Student: The target is an ArsC family transcriptional regulator from Cyanobacteriota. Its site combines several loops with the neighboring helices, and its partner is a 67-residue minibinder.

Target sequence: MSDRLRVWSYNRCSTCRRALAWLQDRGQDHDLFDITSAPPLAADLAHAMDQLGRKALFNTSGQSYRALGAAAVKAMSDAEALEALSSDGKLIKRPFVICPDGTVLVGFKPEVWSETLSG

Starting binder: NHVSMKDLITAKIKRAIAEKKAAYYWKKALKNDDLDDKDEKALDYLLPIYAKYEEKIEKYKKILANQ

Predicted starting complex, target first:
């Protein structure tokens, strides 16, 4: 179990760059992972799915999602969804964040991040 | 139980409309490899509609093939 904020990011994503700048401006320590080369483990994704529901985890705006198709994603079992997300980091909505207390943040919403990380 | 060829054509048209609207957002996302919150919500509204009509097309094709 990590004492540090764990952040999965993709450097071409402008939302990810804004989130990382926000963390740096606040002096927030974190471990940074490239979501495409070092995606979250299946266990991390399962934890996030239990907390947020699997719909929140999919990067619906990306070409990986478009190539799969919305009907195919809807038809997946939870196990199939976890395998797909863990096999293609571009399919995971980013930034993907696990807090030390296990709270998951997906996507950058400064008000939500401020509330979650202020305590 | 009854499905007509008109029902299939209507489902294909509705899928095409939803797909065209979603494609606008997918093309926009290519520029920055993301969407802002407003556009993301718009796309997320369209995707269930697109999926629904893809499912209906598949179902209706099977029903019509058996009639």
């Amino acid at each position: 179990m990590s004492d540090r904020l764990r952040v999965w990011s993709y450097n071409r994503c402008s939302t990810c760059r804004r989130a990382l700048a926000w963390l740096q401006d606040r002096g927030q320590d974190h471990d940074l992972f490239d979501i495409t080369s070092a995606p979250p483990l299946a266990a991390d994704l399962a934890h996030a799915m239990d907390q947020l529901g699997r719909k929140a985890l999919f990067n619906t705006s990306g070409q990986s999602y478009r190539a799969l198709g919305a009907a195919a994603v809807k038809a997946m079992s939870d196990a199939e969804a976890l395998e797909a997300l863990s096999s293609d980091g571009k399919l995971i909505k980013r930034p993907f964040v696990i807090c030390p207390d296990g709270t998951v943040l997906v996507g950058f919403k400064p008000e939500v991040w401020s509330e979650t990380l202020s305590g | 139980n009854h499905v007509s060829m008109k029902d299939l054509i209507t489902a294909k048209i509705k899928r095409a409309i939803a797909e065209k609207k979603a494609a606008y957002y997918w093309k926009k996302a290519l520029k920055n490899d993301d969407l802002d919150d407003k556009d993301e919500k718009a796309l997320d509204y369209l995707l269930p509609i697109y999926a629904k009509y893809e499912e209906k097309i598949e179902k209706y094709k099977k029903i019509l093939a058996n009639q």

How do they meet?

Tutor: Structures and outcomes here are computed, not measured, with each mutation's effect inferred from how a prediction rates the interface. The binder's two helices lie against the target's Thr60–Ser61 loop and the stretch from Gln63 to Lys74. The binder's connecting loop reaches target Tyr10, Cys13, Ser14, Thr15 and Arg94. This starting design is the incumbent, the best so far, against which a new design is compared.

Student: What does Leu47Tyr do in the binder's second helix?

Tutor: The modelled interface deteriorates sharply. Leu47 nestles against target Thr60, Tyr65 and Ala70, whereas the tyrosine design cannot be placed reliably. The larger ring probably crowds a space suited to leucine.

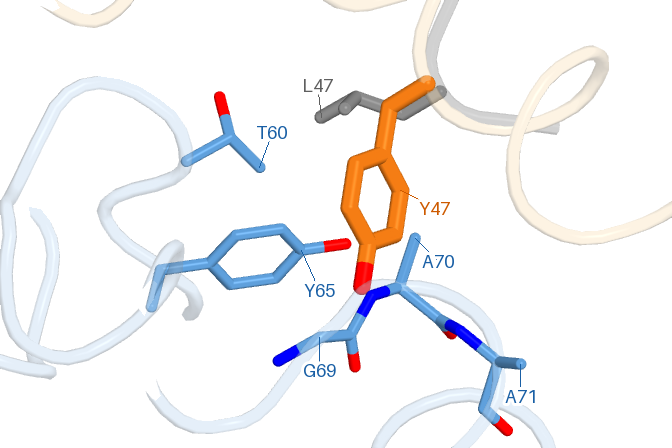
Leu47Tyr overlaid on the incumbent's pose near target Thr60, Tyr65 and Ala70, with the old side chain gray, the new one orange and target residues blue. Throughout, dashed lines are the polar contacts of just the one model drawn; only those that persist from model to model count as bonds in the text.

Student: How about Trp26Tyr in the first helix with Tyr50Val in the second?

Tutor: That pair is computed to be highly unfavorable. Trp26 hydrogen-bonds to the backbone of target Thr60 and rests on Ser61 and Arg66, while Tyr50 only grazes target Ala70. No dependable pose remains. Losing tryptophan seems the likelier cause, though neither mutation is isolated.

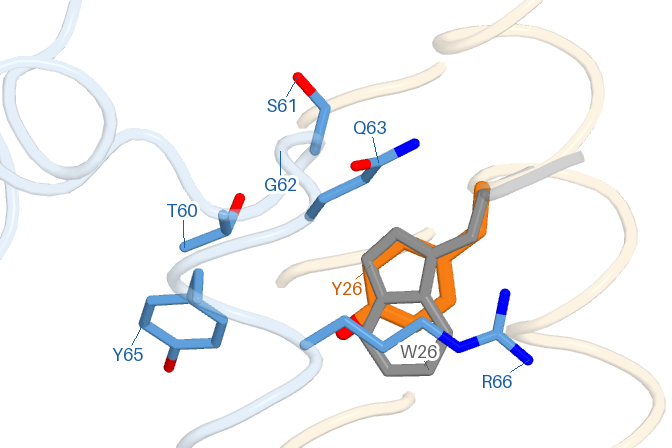
Trp26Tyr beside target Thr60, Ser61 and Arg66.

Student: And Trp26Glu with Leu30Gln, both in the first helix?

Tutor: The modelled interface deteriorates greatly, leaving the binder's placement uncertain. Besides Trp26, this design replaces Leu30, which leans on target Gln63. Two flexible polar side chains may cover that surface poorly.

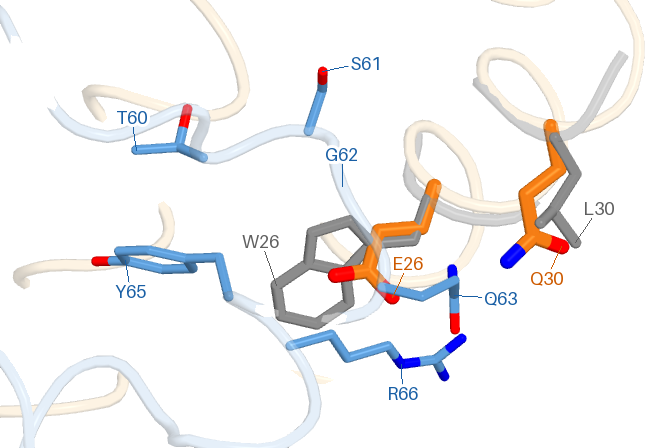
Trp26Glu and Leu30Gln overlaid on the incumbent's pose near target Ser61, Gln63 and Arg66.

Student: What happens with Glu54Ser alone?

Tutor: It is computed to be strongly unfavorable. Glu54, in the second helix, lies against target Ala71, and with serine the design has no trustworthy pose. That modest contact does not readily explain so large an effect.

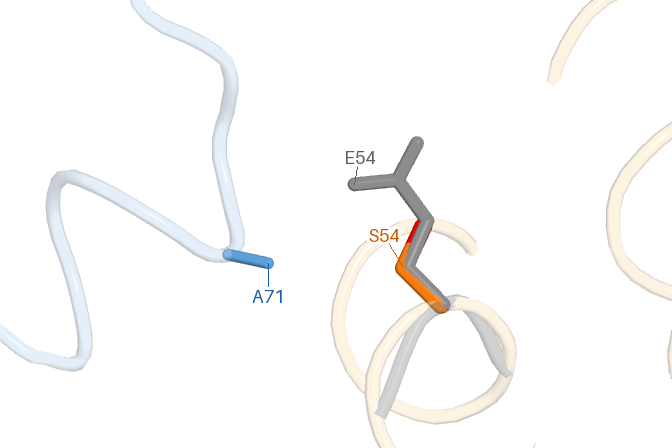
Glu54Ser overlaid on the incumbent's pose beside target Ala71.

Student: What about Leu30Glu with Asp33Ser in the binder's loop?

Tutor: The modelled interface is essentially unchanged, so the incumbent stays. Glu30 only brushes target Gln63. Ser33 gives up aspartate's salt bridge to target Arg94 but keeps the backbone hydrogen bond to it, and its packing extends from target Tyr10 to Arg12 and Cys13. Gains and losses may cancel.

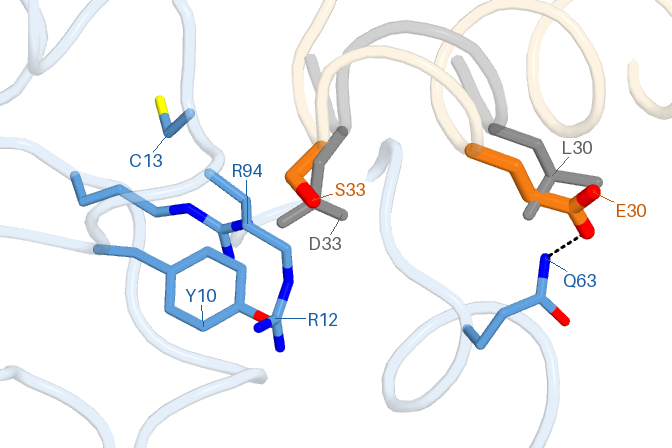
Asp33Ser and Leu30Glu with target Tyr10, Arg12, Cys13, Gln63 and Arg94.

Student: And Leu35His, in the same loop?

Tutor: This is computed to be very unfavorable. Leu35 sits against target Ser61, and the histidine design finds no convincing placement. A rigid, polar ring may be a poor substitute for leucine's nonpolar surface.

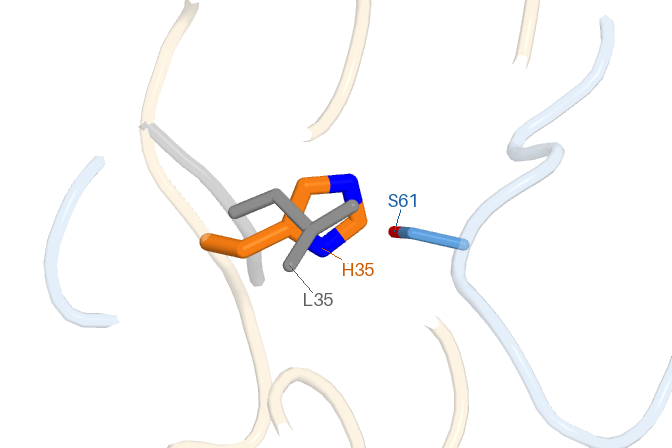
Leu35His overlaid on the incumbent's pose beside target Ser61.

Student: What does the neighboring Asp34Ser do?

Tutor: The modelled interface improves greatly, making this design the incumbent. Asp34 touches target Cys13 and hydrogen-bonds to the side chains and backbones of Ser14 and Thr15. Ser34 bonds only to target Ser14, but binder Asn32 gains a backbone-to-backbone hydrogen bond with that residue, and binder Asp33 now meets target Arg12. The smaller, neutral side chain plausibly lets the whole loop settle better.

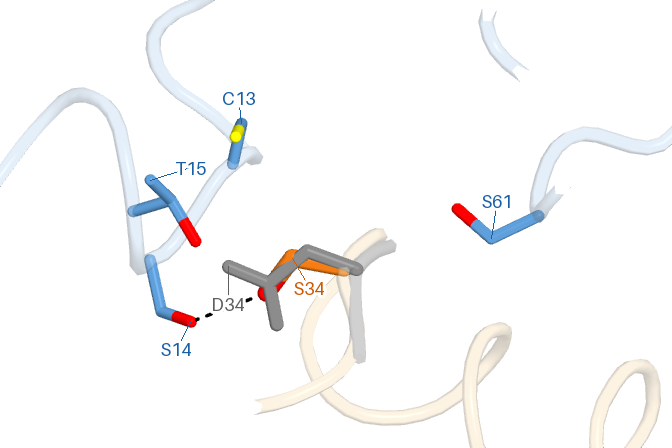
Asp34Ser beside target Cys13, Ser14 and Thr15.

Student: With Ser34 carried forward, how do Leu30Glu and Glu40Gln fare?

Tutor: They are computed to be favorable, and both join the incumbent. Glu30 replaces leucine's packing with a hydrogen bond to target Gln63. In the second helix, Gln40 trades a salt bridge with target Lys93 for a hydrogen bond to Thr60. Both suit these neutral polar partners, but neither can take sole credit.

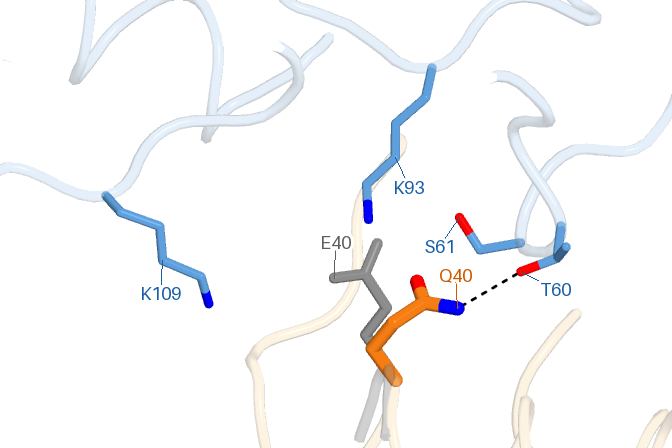
Glu40Gln among target Thr60, Ser61, Lys93 and Lys109.

Student: What about Asp37Glu with Glu54Ser?

Tutor: The modelled interface holds about level, and neither is kept. Position 37, in the second helix, makes no lasting target contact either way. Ser54 just skims target Ala71, and binder Ala29 loses its contact with target Ser61. Glu54Ser's earlier penalty evidently depends on the surrounding sequence.

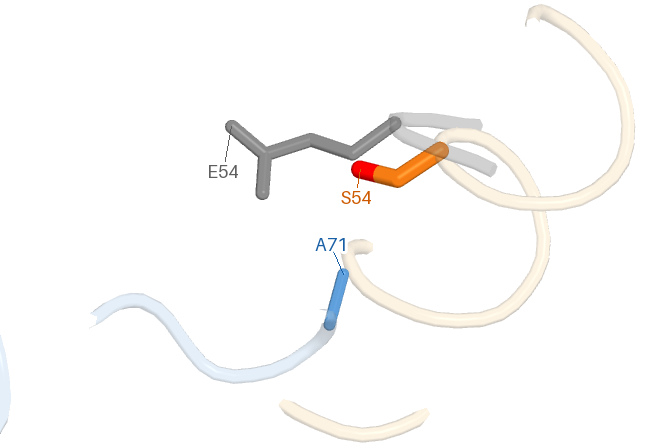
Glu54Ser beside target Ala71.

Student: And Ser34Asp with Gln40Arg?

Tutor: The combination is computed to be unfavorable. Asp34 regains target Cys13 and Thr15, but binder Asn32 loses its hold on target Ser14, and binder Asp33 leaves Cys13. Arg40 hydrogen-bonds to target Ser61 instead of Thr60 and brings positive charge near Lys93. Loop displacement and repulsion could both contribute.

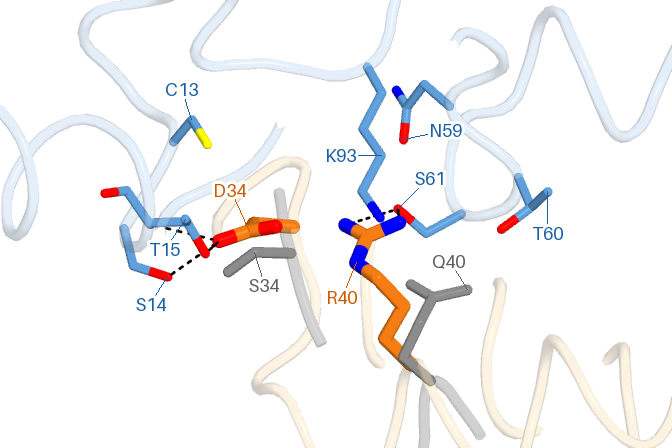
Ser34Asp and Gln40Arg with target Ser14, Thr15, Thr60, Ser61 and Lys93.

Student: How does Ala23Ser in the first helix do with Glu55Arg in the second?

Tutor: The modelled interface deteriorates. Ser23 hydrogen-bonds to target Arg66, which alanine scarcely reaches. However, Glu55's packing and salt bridge with target Lys74 give way to a glancing contact from arginine. Losing that charge pair probably outweighs the new bond.

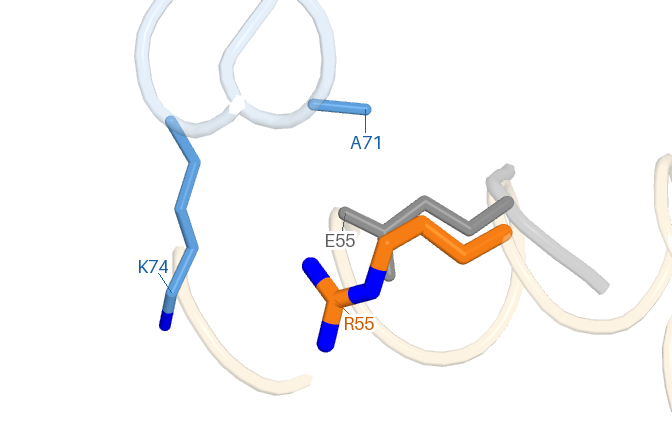
Glu55Arg near target Ala71 and Lys74.

Student: What comes of Asp33Phe with Asp44His?

Tutor: They are computed to be severely unfavorable, with no reliable pose. Asp33 lies against target Tyr10, Arg12 and Cys13 and pairs with Arg94, while Asp44, in the second helix, hydrogen-bonds to target Thr60. Bulky rings may fit these polar spots poorly, though their separate effects are unknown.

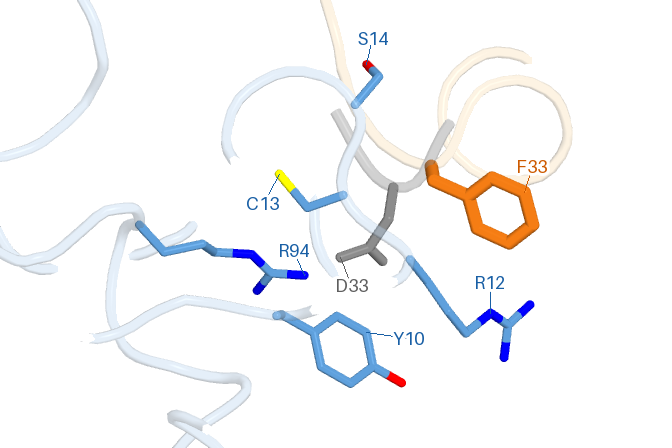
Asp33Phe overlaid on the incumbent's pose near target Tyr10, Arg12, Cys13 and Arg94.

Student: And Ser34Thr with Leu47Gln?

Tutor: Here the modelled interface deteriorates steeply. Thr34 bonds to and rests on target Thr15 instead of Ser14. Gln47 keeps target Tyr65, loses Ala70 and hydrogen-bonds to the Thr60 backbone. Binder Trp26 loses its own bond to that backbone and its contact with Ser61, and binder Ala51 parts from target Ala70. A new salt bridge from binder Glu30 to target Arg66 does not compensate. Glutamine may compete with tryptophan, though threonine could also contribute.

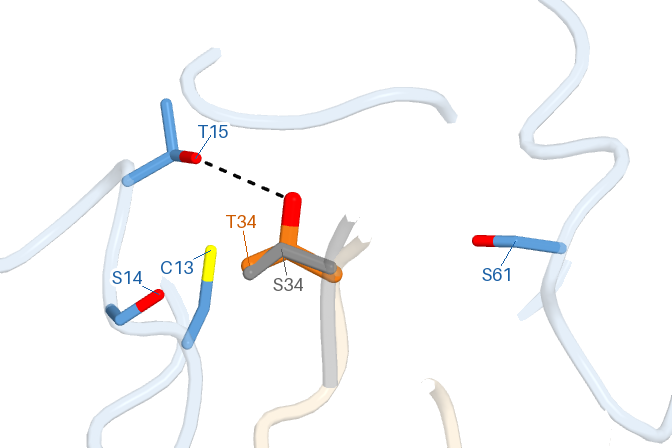
Ser34Thr beside target Cys13, Ser14 and Thr15.

Student: What about Ala29His with Glu30Gln, in the first helix?

Tutor: This design is computed to be markedly unfavorable and cannot be positioned with confidence. Ala29 sits against target Ser61, where histidine may lack room. Glutamine could in principle preserve Glu30's hydrogen bond to target Gln63, but removing the charge might matter too.

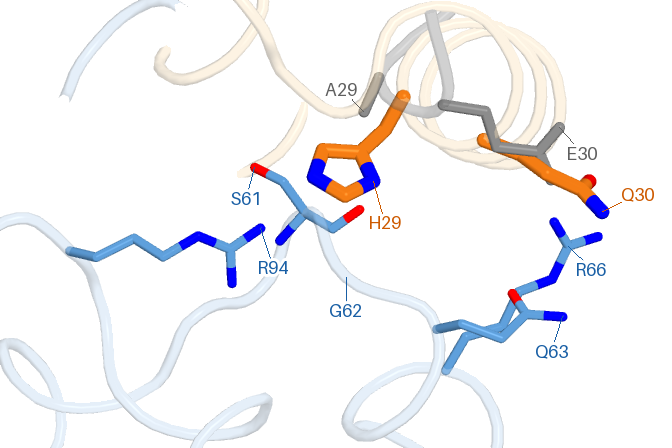
Ala29His and Glu30Gln near target Ser61, Gln63 and Arg66.

Student: How do Asn32Gly and Ala51Glu fare?

Tutor: The modelled interface deteriorates drastically, and no clear pose emerges. Asn32 ends the first helix with its backbone bonded to target Ser14, an arrangement glycine could loosen. Ala51, in the second helix, fits against target Ala70 and Ala71, where a long, charged side chain may be hard to accommodate.

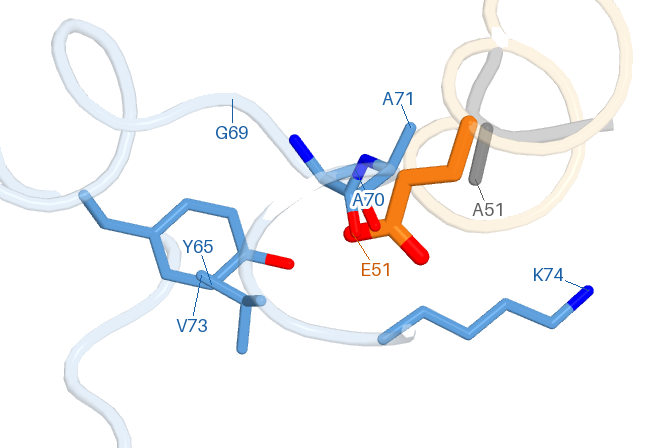
Ala51Glu overlaid on the incumbent's pose near target Ala70, Ala71 and Lys74.

Student: What about Tyr50Ile with Glu54Ser?

Tutor: The modelled interface improves, and both enter the incumbent. Ile50 has no persistent target contact, where tyrosine grazes target Ala70, and Ser54 retains only a trace of glutamate's contact with target Ala71. These contacts do not explain the gain.

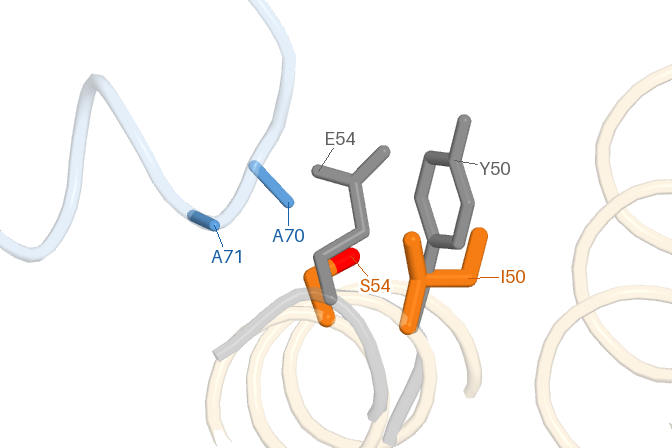
Glu54Ser and Tyr50Ile near target Ala70 and Ala71.

Student: And Trp26Tyr with Glu55Arg?

Tutor: Together they are computed to be strongly unfavorable. Tyr26 preserves tryptophan's bond to the target's Thr60 backbone and its packing against Ser61 and Arg66. Arg55 still touches target Lys74, but like charges replace the salt bridge. Repulsion is a plausible cause, although the smaller ring may also cost something.

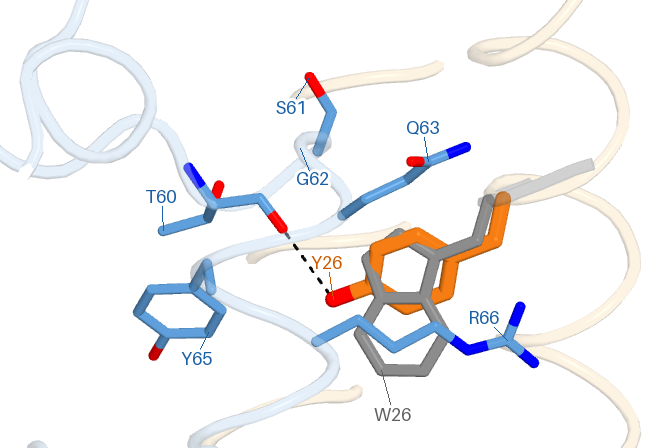
Trp26Tyr with target Thr60, Ser61 and Arg66.

Student: Which design is best overall?

Tutor: It is the incumbent carrying Leu30Glu, Asp34Ser, Glu40Gln, Tyr50Ile and Glu54Ser. Its modelled interface improves greatly on the start and is predicted with confidence, although Glu30's bond to target Gln63 no longer appears among its main contacts.

Its sequence is: NHVSMKDLITAKIKRAIAEKKAAYYWKKAEKNDSLDDKDQKALDYLLPIIAKYSEKIEKYKKILANQ

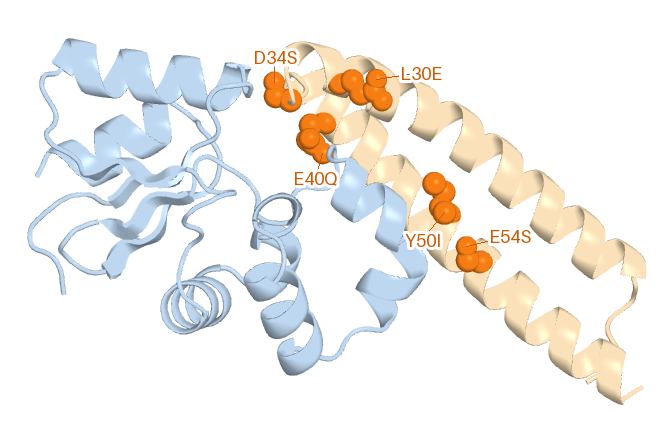
The whole final complex, with the target pale blue, the binder pale orange and side chains that differ from the start as orange spheres.

Student: So what does this target want from a binder?

Tutor: The predictions favor close nonpolar packing from target Thr60 to Ala71, supplied by binder Trp26, Leu35, Leu43 and Leu47, with small alanines at 29 and 51. Single mutations support Leu35 and Leu47. The case for Trp26 and the alanines comes from paired mutations, and that for Leu43 from its contact with target Ser61 alone.

In the binder's loop they favor a small, neutral serine at 34, which appears to let Asn32 bond to the backbone of target Ser14. Polar Gln40 and Asp44 hydrogen-bond to target Thr60, and acidic Glu55 and Asp33 pair with target Lys74 and Arg94 respectively, though serine at 33 is tolerated in one pairing.

They disfavor tyrosine at binder position 47, histidine at 35 and aspartate at 34. Less directly, they argue against bulk at 29, 33, 44 or 51, replacing Trp26, and placing arginine near target Lys74 or Lys93. Across these designs, the predictions favor a side chain that lets its neighbors fit over one that merely makes more hydrogen bonds of its own.